The target is a PHP domain-containing protein from Enterobacteriaceae.

Target sequence: MYTNVGSYWYKFDFHTHTPASSDYKAPAETAKEWLIALMEREVDCVAVTDHVSGAWIDILKQELKALETSYQEYRPLILFPGCEITVSTGQSRVHILSIFDPSCGTAKINGVLGMCGITEGHGDAESTCATESVDKVIELISKENGIAIPAHIDGPKGLLKGIKNNNSEISTWAKKIVAAEFVDLNYP

Starting minibinder sequence: SRRERRRRRVQRDAWKLLAVAASVAQSDDDDAEASVVLEDDDGRYELVARRRGGELYARITEYER

Predicted structure:
């Protein structure tokens, strides 16, 4: 017999950009301002998914740690490193979010991008992976211990379109997730 | 300590929630919801994700023997 010992709700934002993306609307925004905006929205978990760039990941990690002691209205935030990779498949363009363990940083993303053949144009939404195969990119991300979230088109903030509910896929993904040491999510 | 172990467990739970939340984020349904029950050596977990008001939420409920 199982006894319920706790239940907690978390707000997620998986598809975010920073000034590392060349089309970002606020190129002068600081890492501090970026993080505070998420805290004001009461986001608990965020993935940093700039266009073919991980440049801001280490910057954000450092600032998040600094905010813990310097910002009176700080609230814990789990930051998932990642990037958005564009694959051209003949007549269409597919955006793939790749998301990795919070212990990873900019170097992990640079390595993944290099394996995709992306050596320049970082931050550019028009930069595409060398391969034209979505399946190969998904395999690469999985081999690198990441989670790939394919999208057929861009959707509303934090929303990817083209994939219907599929509970069997959730169970598979949950089993692949590696435990990580990170910020305590319990709030007073 | 107990407090430190709880913190590590919560951080670990955020990982489980990522996959469930990602599944709902991929849906174009404004009221999308997905759930799964997982068991491991430590216990049983019910994971639920849903979209409400344009925002993405996920919940974990932990059970012990």
């Amino acid at each position: 017999m199982y006894t319920n010992v706790g239940s907690y709700w978390y707000k997620f934002d998986f598809h975010t950009h920073t000034p590392a993306s060349s089309d970002y609307k606020a190129p002068a925004e600081t890492a501090k301002e970026w993080l505070i905006a998420l805290m004001e929205r009461e986001v608990d978990c965020v993935a940093v998914t700039d266009h073919v760039s991980g440049a801001w990941i280490d910057i954000l990690k450092q600032e998040l740690k600094a905010l813990e002691t310097s910002y009176q209205e700080y609230r814990p935030l789990i930051l998932f490193p990642g990037c958005e990779i564009t694959v051209s498949t003949g007549q269409s363009r597919v955006h793939i979010l790749s998301i990795f363990d919070p212990s990873c940083g900019t170097a992990k993303i640079n390595g993944v991008l290099g394996m995709c053949g992306i050596t320049e144009g970082h931050g550019d939404a028009e930069s595409t992976c060398a391969t034209e195969s979505v399946d190969k990119v998904i395999e690469l991300i999985s081999k690198e211990n990441g989670i790939a979230i394919p999208a057929h088109i861009d959707g509303p903030k934090g929303l990817l379109k083209g994939i219907k509910n599929n509970n069997s896929e959730i169970s598979t993904w949950a089993k692949k997730i590696v435990a990580a040491e990170f910020v305590d999510l319990n709030y007073p | 300590s107990r407090r430190e172990r709880r913190r590590r467990r919560v951080q670990r739970d955020a990982w489980k929630l990522l996959a469930v939340a990602a599944s709902v984020a991929q849906s174009d349904d404004d009221d999308a919801e997905a759930s799964v029950v997982l068991e491991d050596d430590d216990g049983r977990y019910e994971l639920v994700a849903r979209r409400r008001g344009g925002e993405l939420y996920a919940r974990i409920t932990e059970y012990e023997r």

All structures and outcomes here were computed by structure prediction, and none was measured in an experiment.

The first candidate made the binder replacements R51->I, A58->D and R59->S, and was predicted to be deleterious. No reliable pose emerged. In the starting design, our initial reference, A58 on the third strand had hydrogen-bonded through its backbone to target Y10 and packed on target F12. R59 had lain against target Y8 and W9, while R51 had no steady contact. A carboxylate beside F12 was a plausible culprit, though the replacements were not separated.

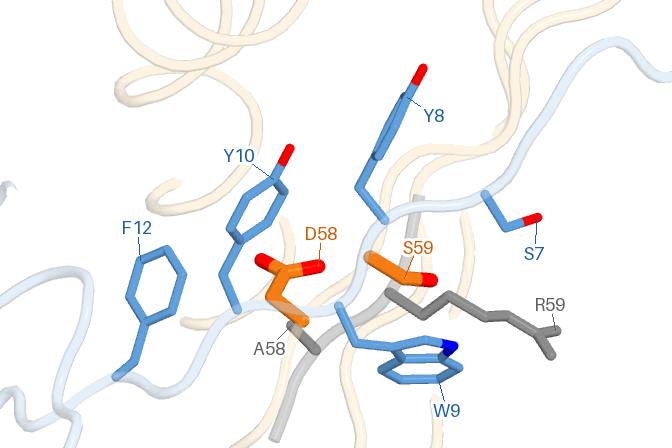
A58->D and R59->S near target Y8, W9, Y10 and F12, with old side chains gray, new ones orange and target residues blue. Each close-up shows one of several predicted models, with close polar atoms joined by dashes; the description keeps to bonds found in a majority of the models.

Q11->N, A21->Q and R65->F together were also predicted to be harmful, again leaving the pose uncertain. Helix residue A21 had sat against target F12 and F14, R65 had hydrogen-bonded to target Y2, and Q11 had made no consistent contact. Either a polar amide among the phenylalanines or the missing terminal hydrogen bond could have been responsible.

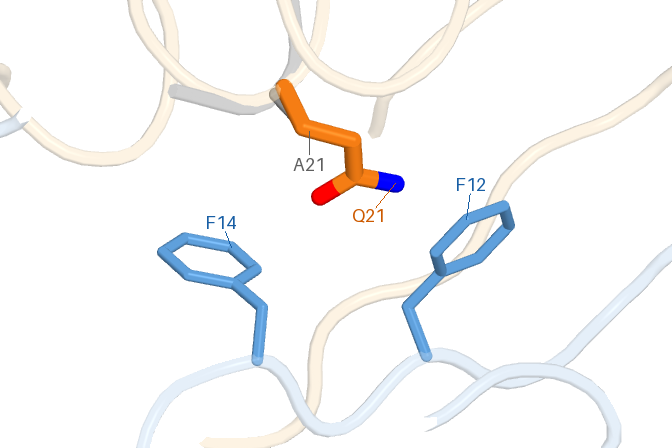
A21->Q beside target F12 and F14.

The next candidate combined Q11->E, W15->L and A21->V, with a neutral predicted effect. V21 kept alanine's contacts with target F12 and F14, and E11 reached target I78. L15 retained target F100 and D101 but exchanged F80 and I177 for I147 as the pose shifted. In this combination, at least, the helix managed without its tryptophan and with a slightly larger nonpolar group at position 21. The reference stayed unchanged.

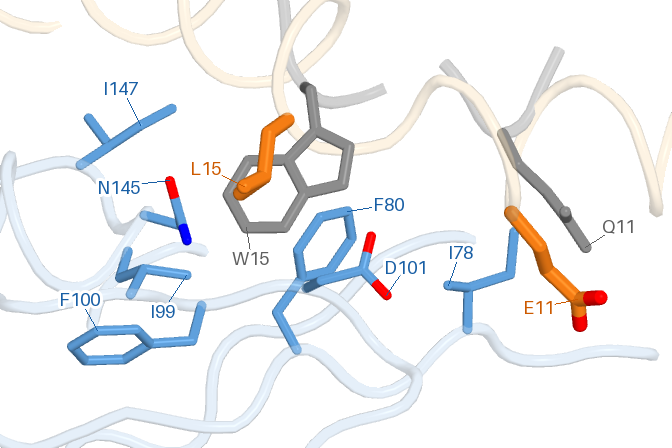
W15->L and Q11->E among target I78, F80, F100, D101 and I147.

E55->D, on the third strand, was predicted to be harmless but no improvement, and was not kept. The glutamate had packed on target K11 and formed a salt bridge with target R41. The shorter aspartate paired with K11 instead, apparently trading one ion pair for a comparable one.

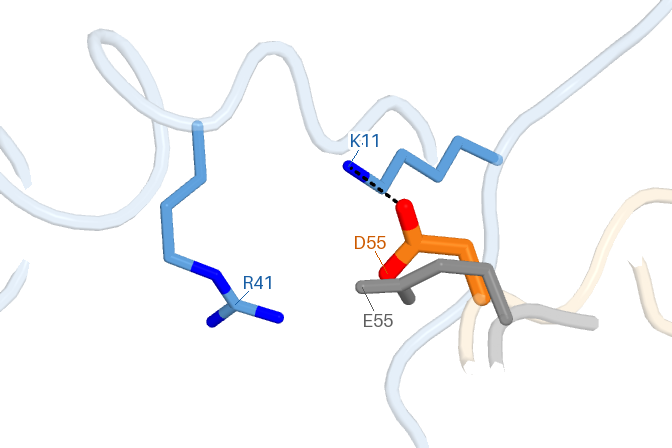
E55->D with target K11 and R41.

A candidate carrying A25->K, R59->Y and E62->Q was predicted to be deleterious. K25 still touched target F14, and Q62 preserved the backbone hydrogen bonds to target V5 and G6. Y59 kept target W9 but lost Y8. That loss, or a charge placed beside F14, may have mattered, but such modest contact changes did not settle the cause.

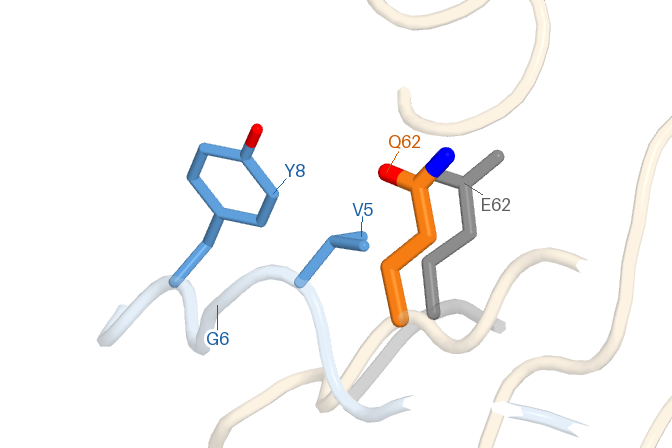
E62->Q near target V5, G6 and Y8, with the old binder laid onto the new pose.

For E39->A, on the first strand, the prediction was neutral. Alanine gave up the hydrogen bond to target Y2, and the pose shifted, bringing binder R2, R6 and A14 against target V5, Y8 and P102 respectively. The bond seemed dispensable, or its loss was offset. The reference kept E39.

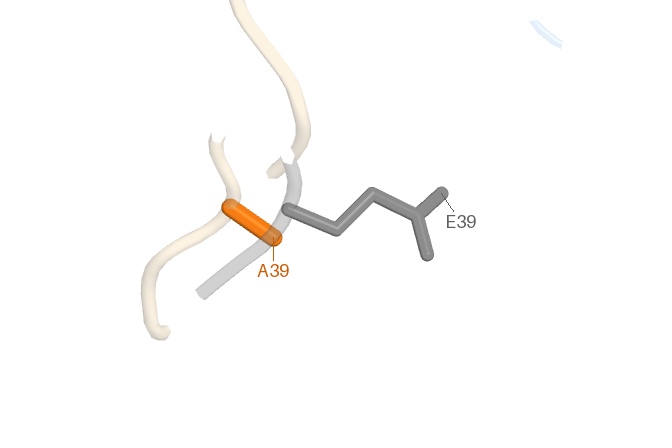
E39->A with the old binder laid onto the new pose and no target residue near enough to draw.

L56->H likewise came out as harmless in the prediction, and was not adopted. Histidine kept leucine's backbone hydrogen bond to target F12 and its packing on F14. It lost the side-chain contact with F12, but binder L18 picked that up, which perhaps compensated.

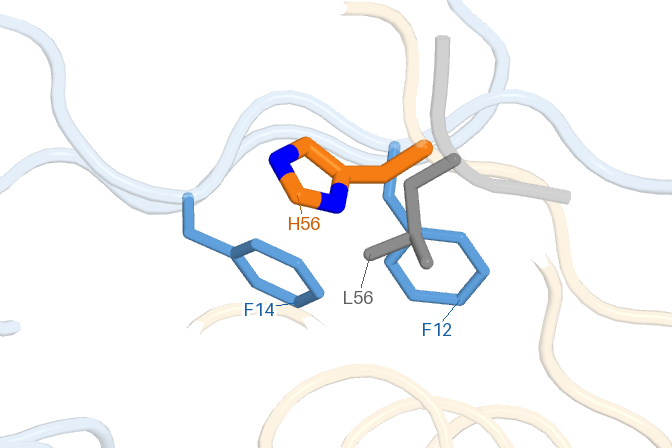
L56->H next to target F12 and F14.

The helix replacement L17->V was predicted to be harmful, and the complex could no longer be placed with confidence. Leucine had packed on target Y10 and F12. Valine is shorter, branches close to the backbone and is less comfortable in a helix, so it probably filled that space poorly.

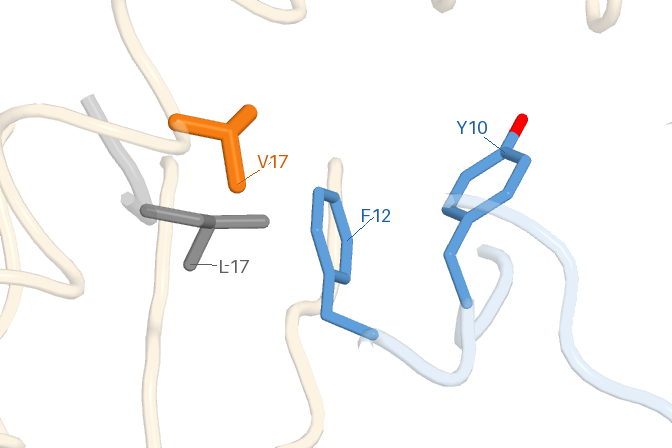
L17->V beside target Y10 and F12.

Combining A21->M, A22->H and L56->F gave a candidate predicted to be deleterious. M21 still met target F12 and F14, but H22 lost F14 and kept only I149, and F56 retained its backbone bond while losing its packing on both phenylalanines. The pose shifted, and binder W15 left target F80, F100 and D101. Together, the larger side chains may have overfilled the space around F14.

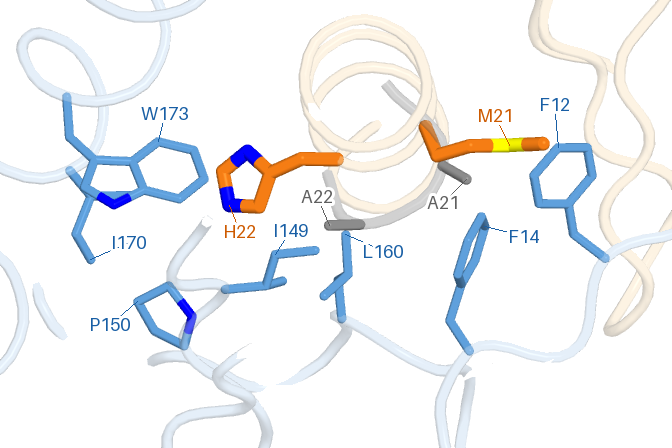
A22->H and A21->M with target F12, F14, I149 and their surroundings.

A58->L alone was predicted to be harmful. It yielded no dependable pose, where alanine had paired with the backbone of target Y10 and touched F12. Since leucine is nonpolar, this result and the earlier aspartate candidate suggested that the position simply lacked room for a larger side chain.

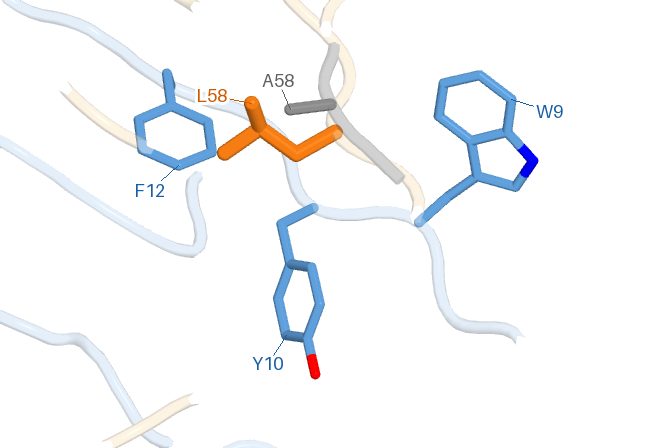
A58->L near target W9, Y10 and F12, with the variant laid onto the earlier design's pose.

A14->Y also drew a deleterious prediction, with no well-defined binding mode. The alanine had rested on target F80, and a tyrosine ring there probably kept the helix from seating.

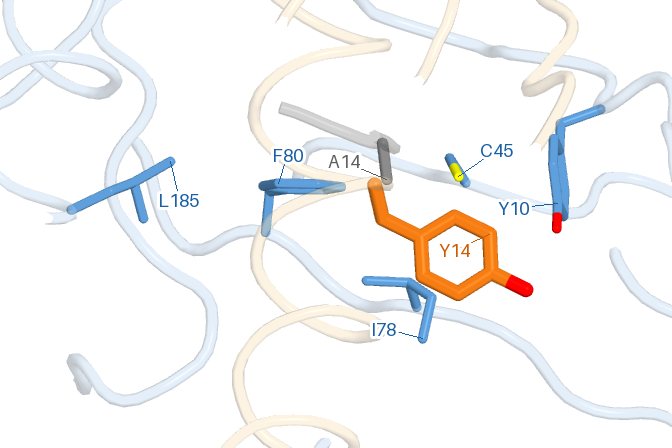
A14->Y among target Y10, C45, I78, F80 and L185.

S23->V, further along the helix, was predicted to be strongly beneficial, and this candidate became the reference. Serine had touched target I170, whereas valine packed on target G155 and Y187 in a shifted pose. Binder W15 gained target I170, K16 reached W173 and A19 reached A174, although W15 lost F100 and L18 lost I99. Exchanging a hydroxyl for nonpolar surface probably suited this largely hydrophobic region and let the helix settle differently.

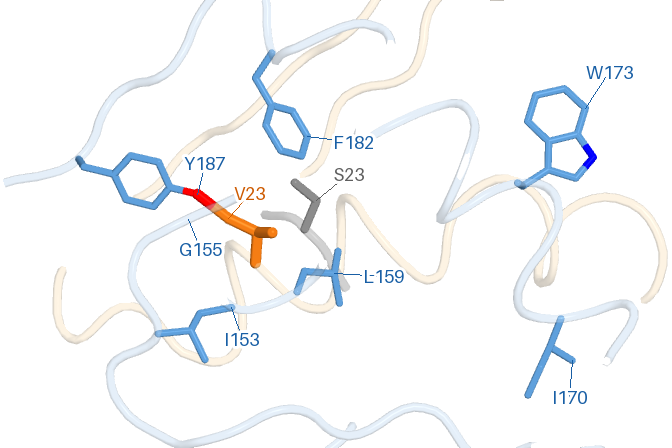
S23->V with target G155, L159, I170, F182 and Y187.

On that new reference, D13->P, D29->N and E33->Q were predicted to be very harmful. Position 13 lost its hydrogen bond and packing with target Y10, and loop position 29 lost target P188. Q33 only grazed target L185, where E33 had made a backbone hydrogen bond to N186. Binder V20 also came away from target F182. A proline in mid-helix was the obvious suspect, though it was never tested alone.

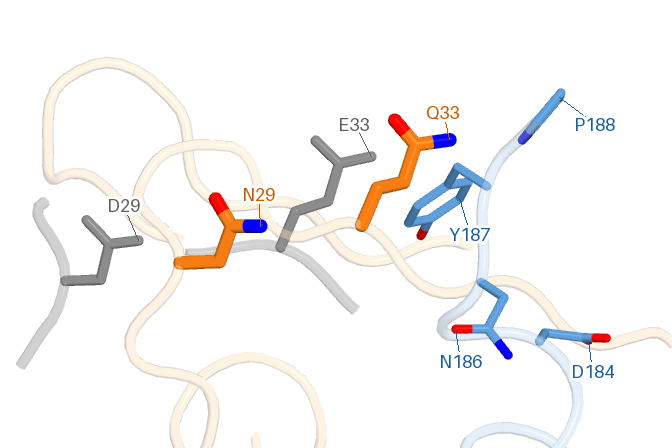
E33->Q and D29->N near target D184, N186, Y187 and P188.

The prediction for A19->E was deleterious. Alanine had fitted against target A174 and I177, while glutamate lay against I147 and W173 instead. Further away, binder R6 lost its salt bridge to target D44, and R7 lost target P76. A long, charged side chain seemed ill-suited to this close, nonpolar contact.

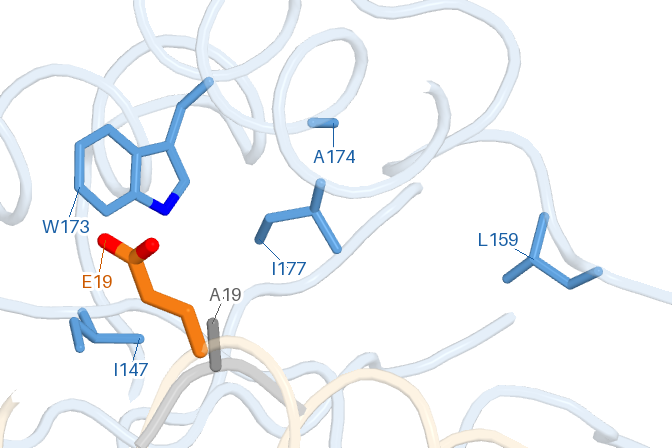
A19->E among target I147, W173, A174 and I177.

K16->I, A19->K and D29->E made another candidate predicted to be harmful. I16 moved from target W173 to V178, F182 and L185, and E29 from target P188 to N165. K19 formed a salt bridge with target E181 but lost A174, and the shifted pose again broke the bridge from binder R6 to target D44. The result fitted a preference for a small residue at position 19, although the other replacements could have contributed.

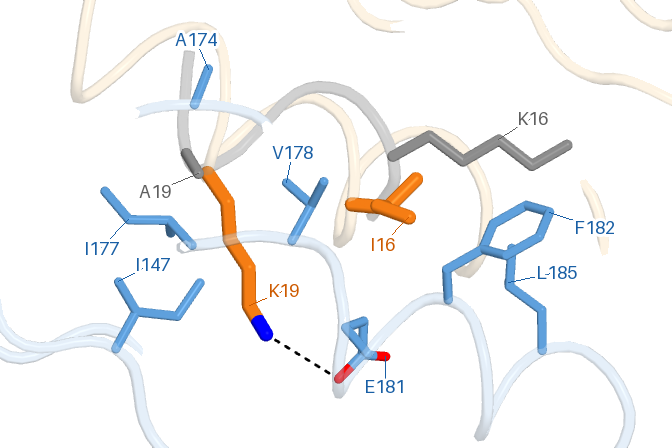
A19->K and K16->I with target A174, I177, V178, E181, F182 and L185.

R9->N, V10->L and Y57->F together were predicted to be helpful, and all three were carried into the reference. Each kept its target partners: Y8 for N9; Y10, D44 and I78 for L10; and W9 and K11 for F57. Binder E55 gained a salt bridge with target K11, while Q26 lost its hydrogen bond to the backbone of target I149. Leucine may have filled its site better and steadied the helix, but the contacts did not single out any replacement.

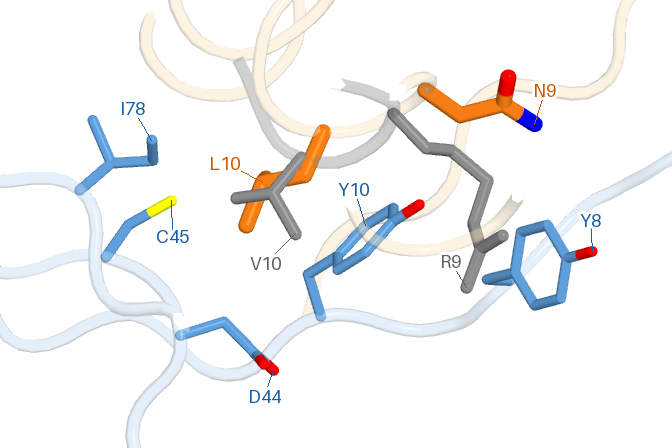
V10->L and R9->N beside target Y8, Y10, D44 and I78.

Against this reference, R3->Y, Q26->I and L38->E were predicted to be severely deleterious. Y3 packed on target Y74 and P76, and I26 on target I149, P150, L160 and W173, where the old residues had only brushed the surface. Binder A19, however, lost target A174. Position 38 had no steady target contact either way, so glutamate may have disturbed the binder's own fold. The added packing did not explain the decline.

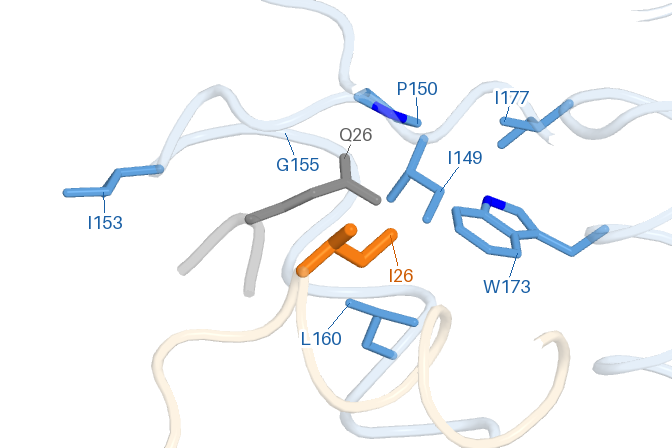
Q26->I among target I149, P150, L160 and W173.

A strongly harmful effect was also predicted for K16->R, T61->A and E64->D. Neither residue at position 16 held a steady contact. On the third strand, A61 lost target S7, and D64 lost both the backbone hydrogen bond to target T3 and the packing on V5. As the pose shifted, binder A19 left target A174 and V23 left F182. Alanine and aspartate favor strands less than the residues they replaced, so the pairing may have frayed.

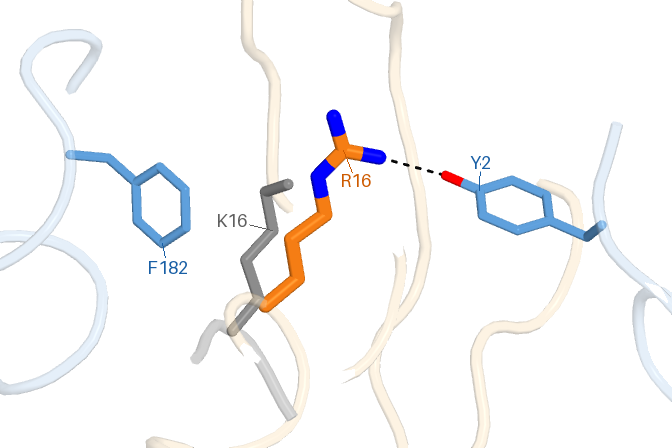
K16->R with target Y2 and F182, the old binder laid onto the new pose.

The best design overall was therefore the reference carrying S23->V, R9->N, V10->L and Y57->F. It was predicted to be far better than the start, with a confidently modelled interface.

Final sequence: SRRERRRRNLQRDAWKLLAVAAVVAQSDDDDAEASVVLEDDDGRYELVARRRGGELFARITEYER

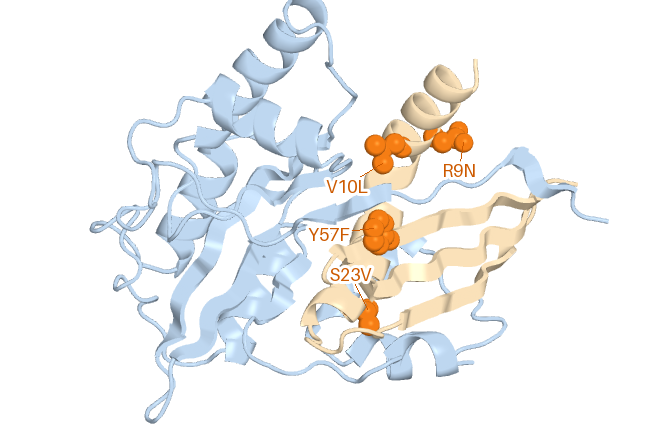
The whole final complex, with the target pale blue, the binder pale orange and side chains that differ from the start as orange spheres.

The predictions favored a binder that held this target in two ways. One was a strand paired with the target's N-terminal segment, through backbone hydrogen bonds from binder L56, A58, E62 and E64 to target F12, Y10, V5 and T3. Along it, binder F57 and R59 covered target W9, and Y63 lay on target Y2. Position 58 was best left as alanine, while position 55 accepted either acid and position 56 tolerated histidine.

The other was a helix presenting a closely fitted nonpolar face. The models favored leucine at binder position 17 against target Y10 and F12, with L10 and L18 reaching target I78 and F80. They favored alanine at positions 14 and 19, and were consistent with small nonpolar residues at 21, 22 and 25 around target F14 and I149. The clearest predicted gain came from valine at position 23, which finally packed on target L159 and F182.

The predictions argued against bulk or charge at the tight alanine sites and against shortening L17. Less certainly, they disfavored proline within the helix and poor strand formers along the paired edge. Extra contacts or a new salt bridge did not by themselves improve predicted binding.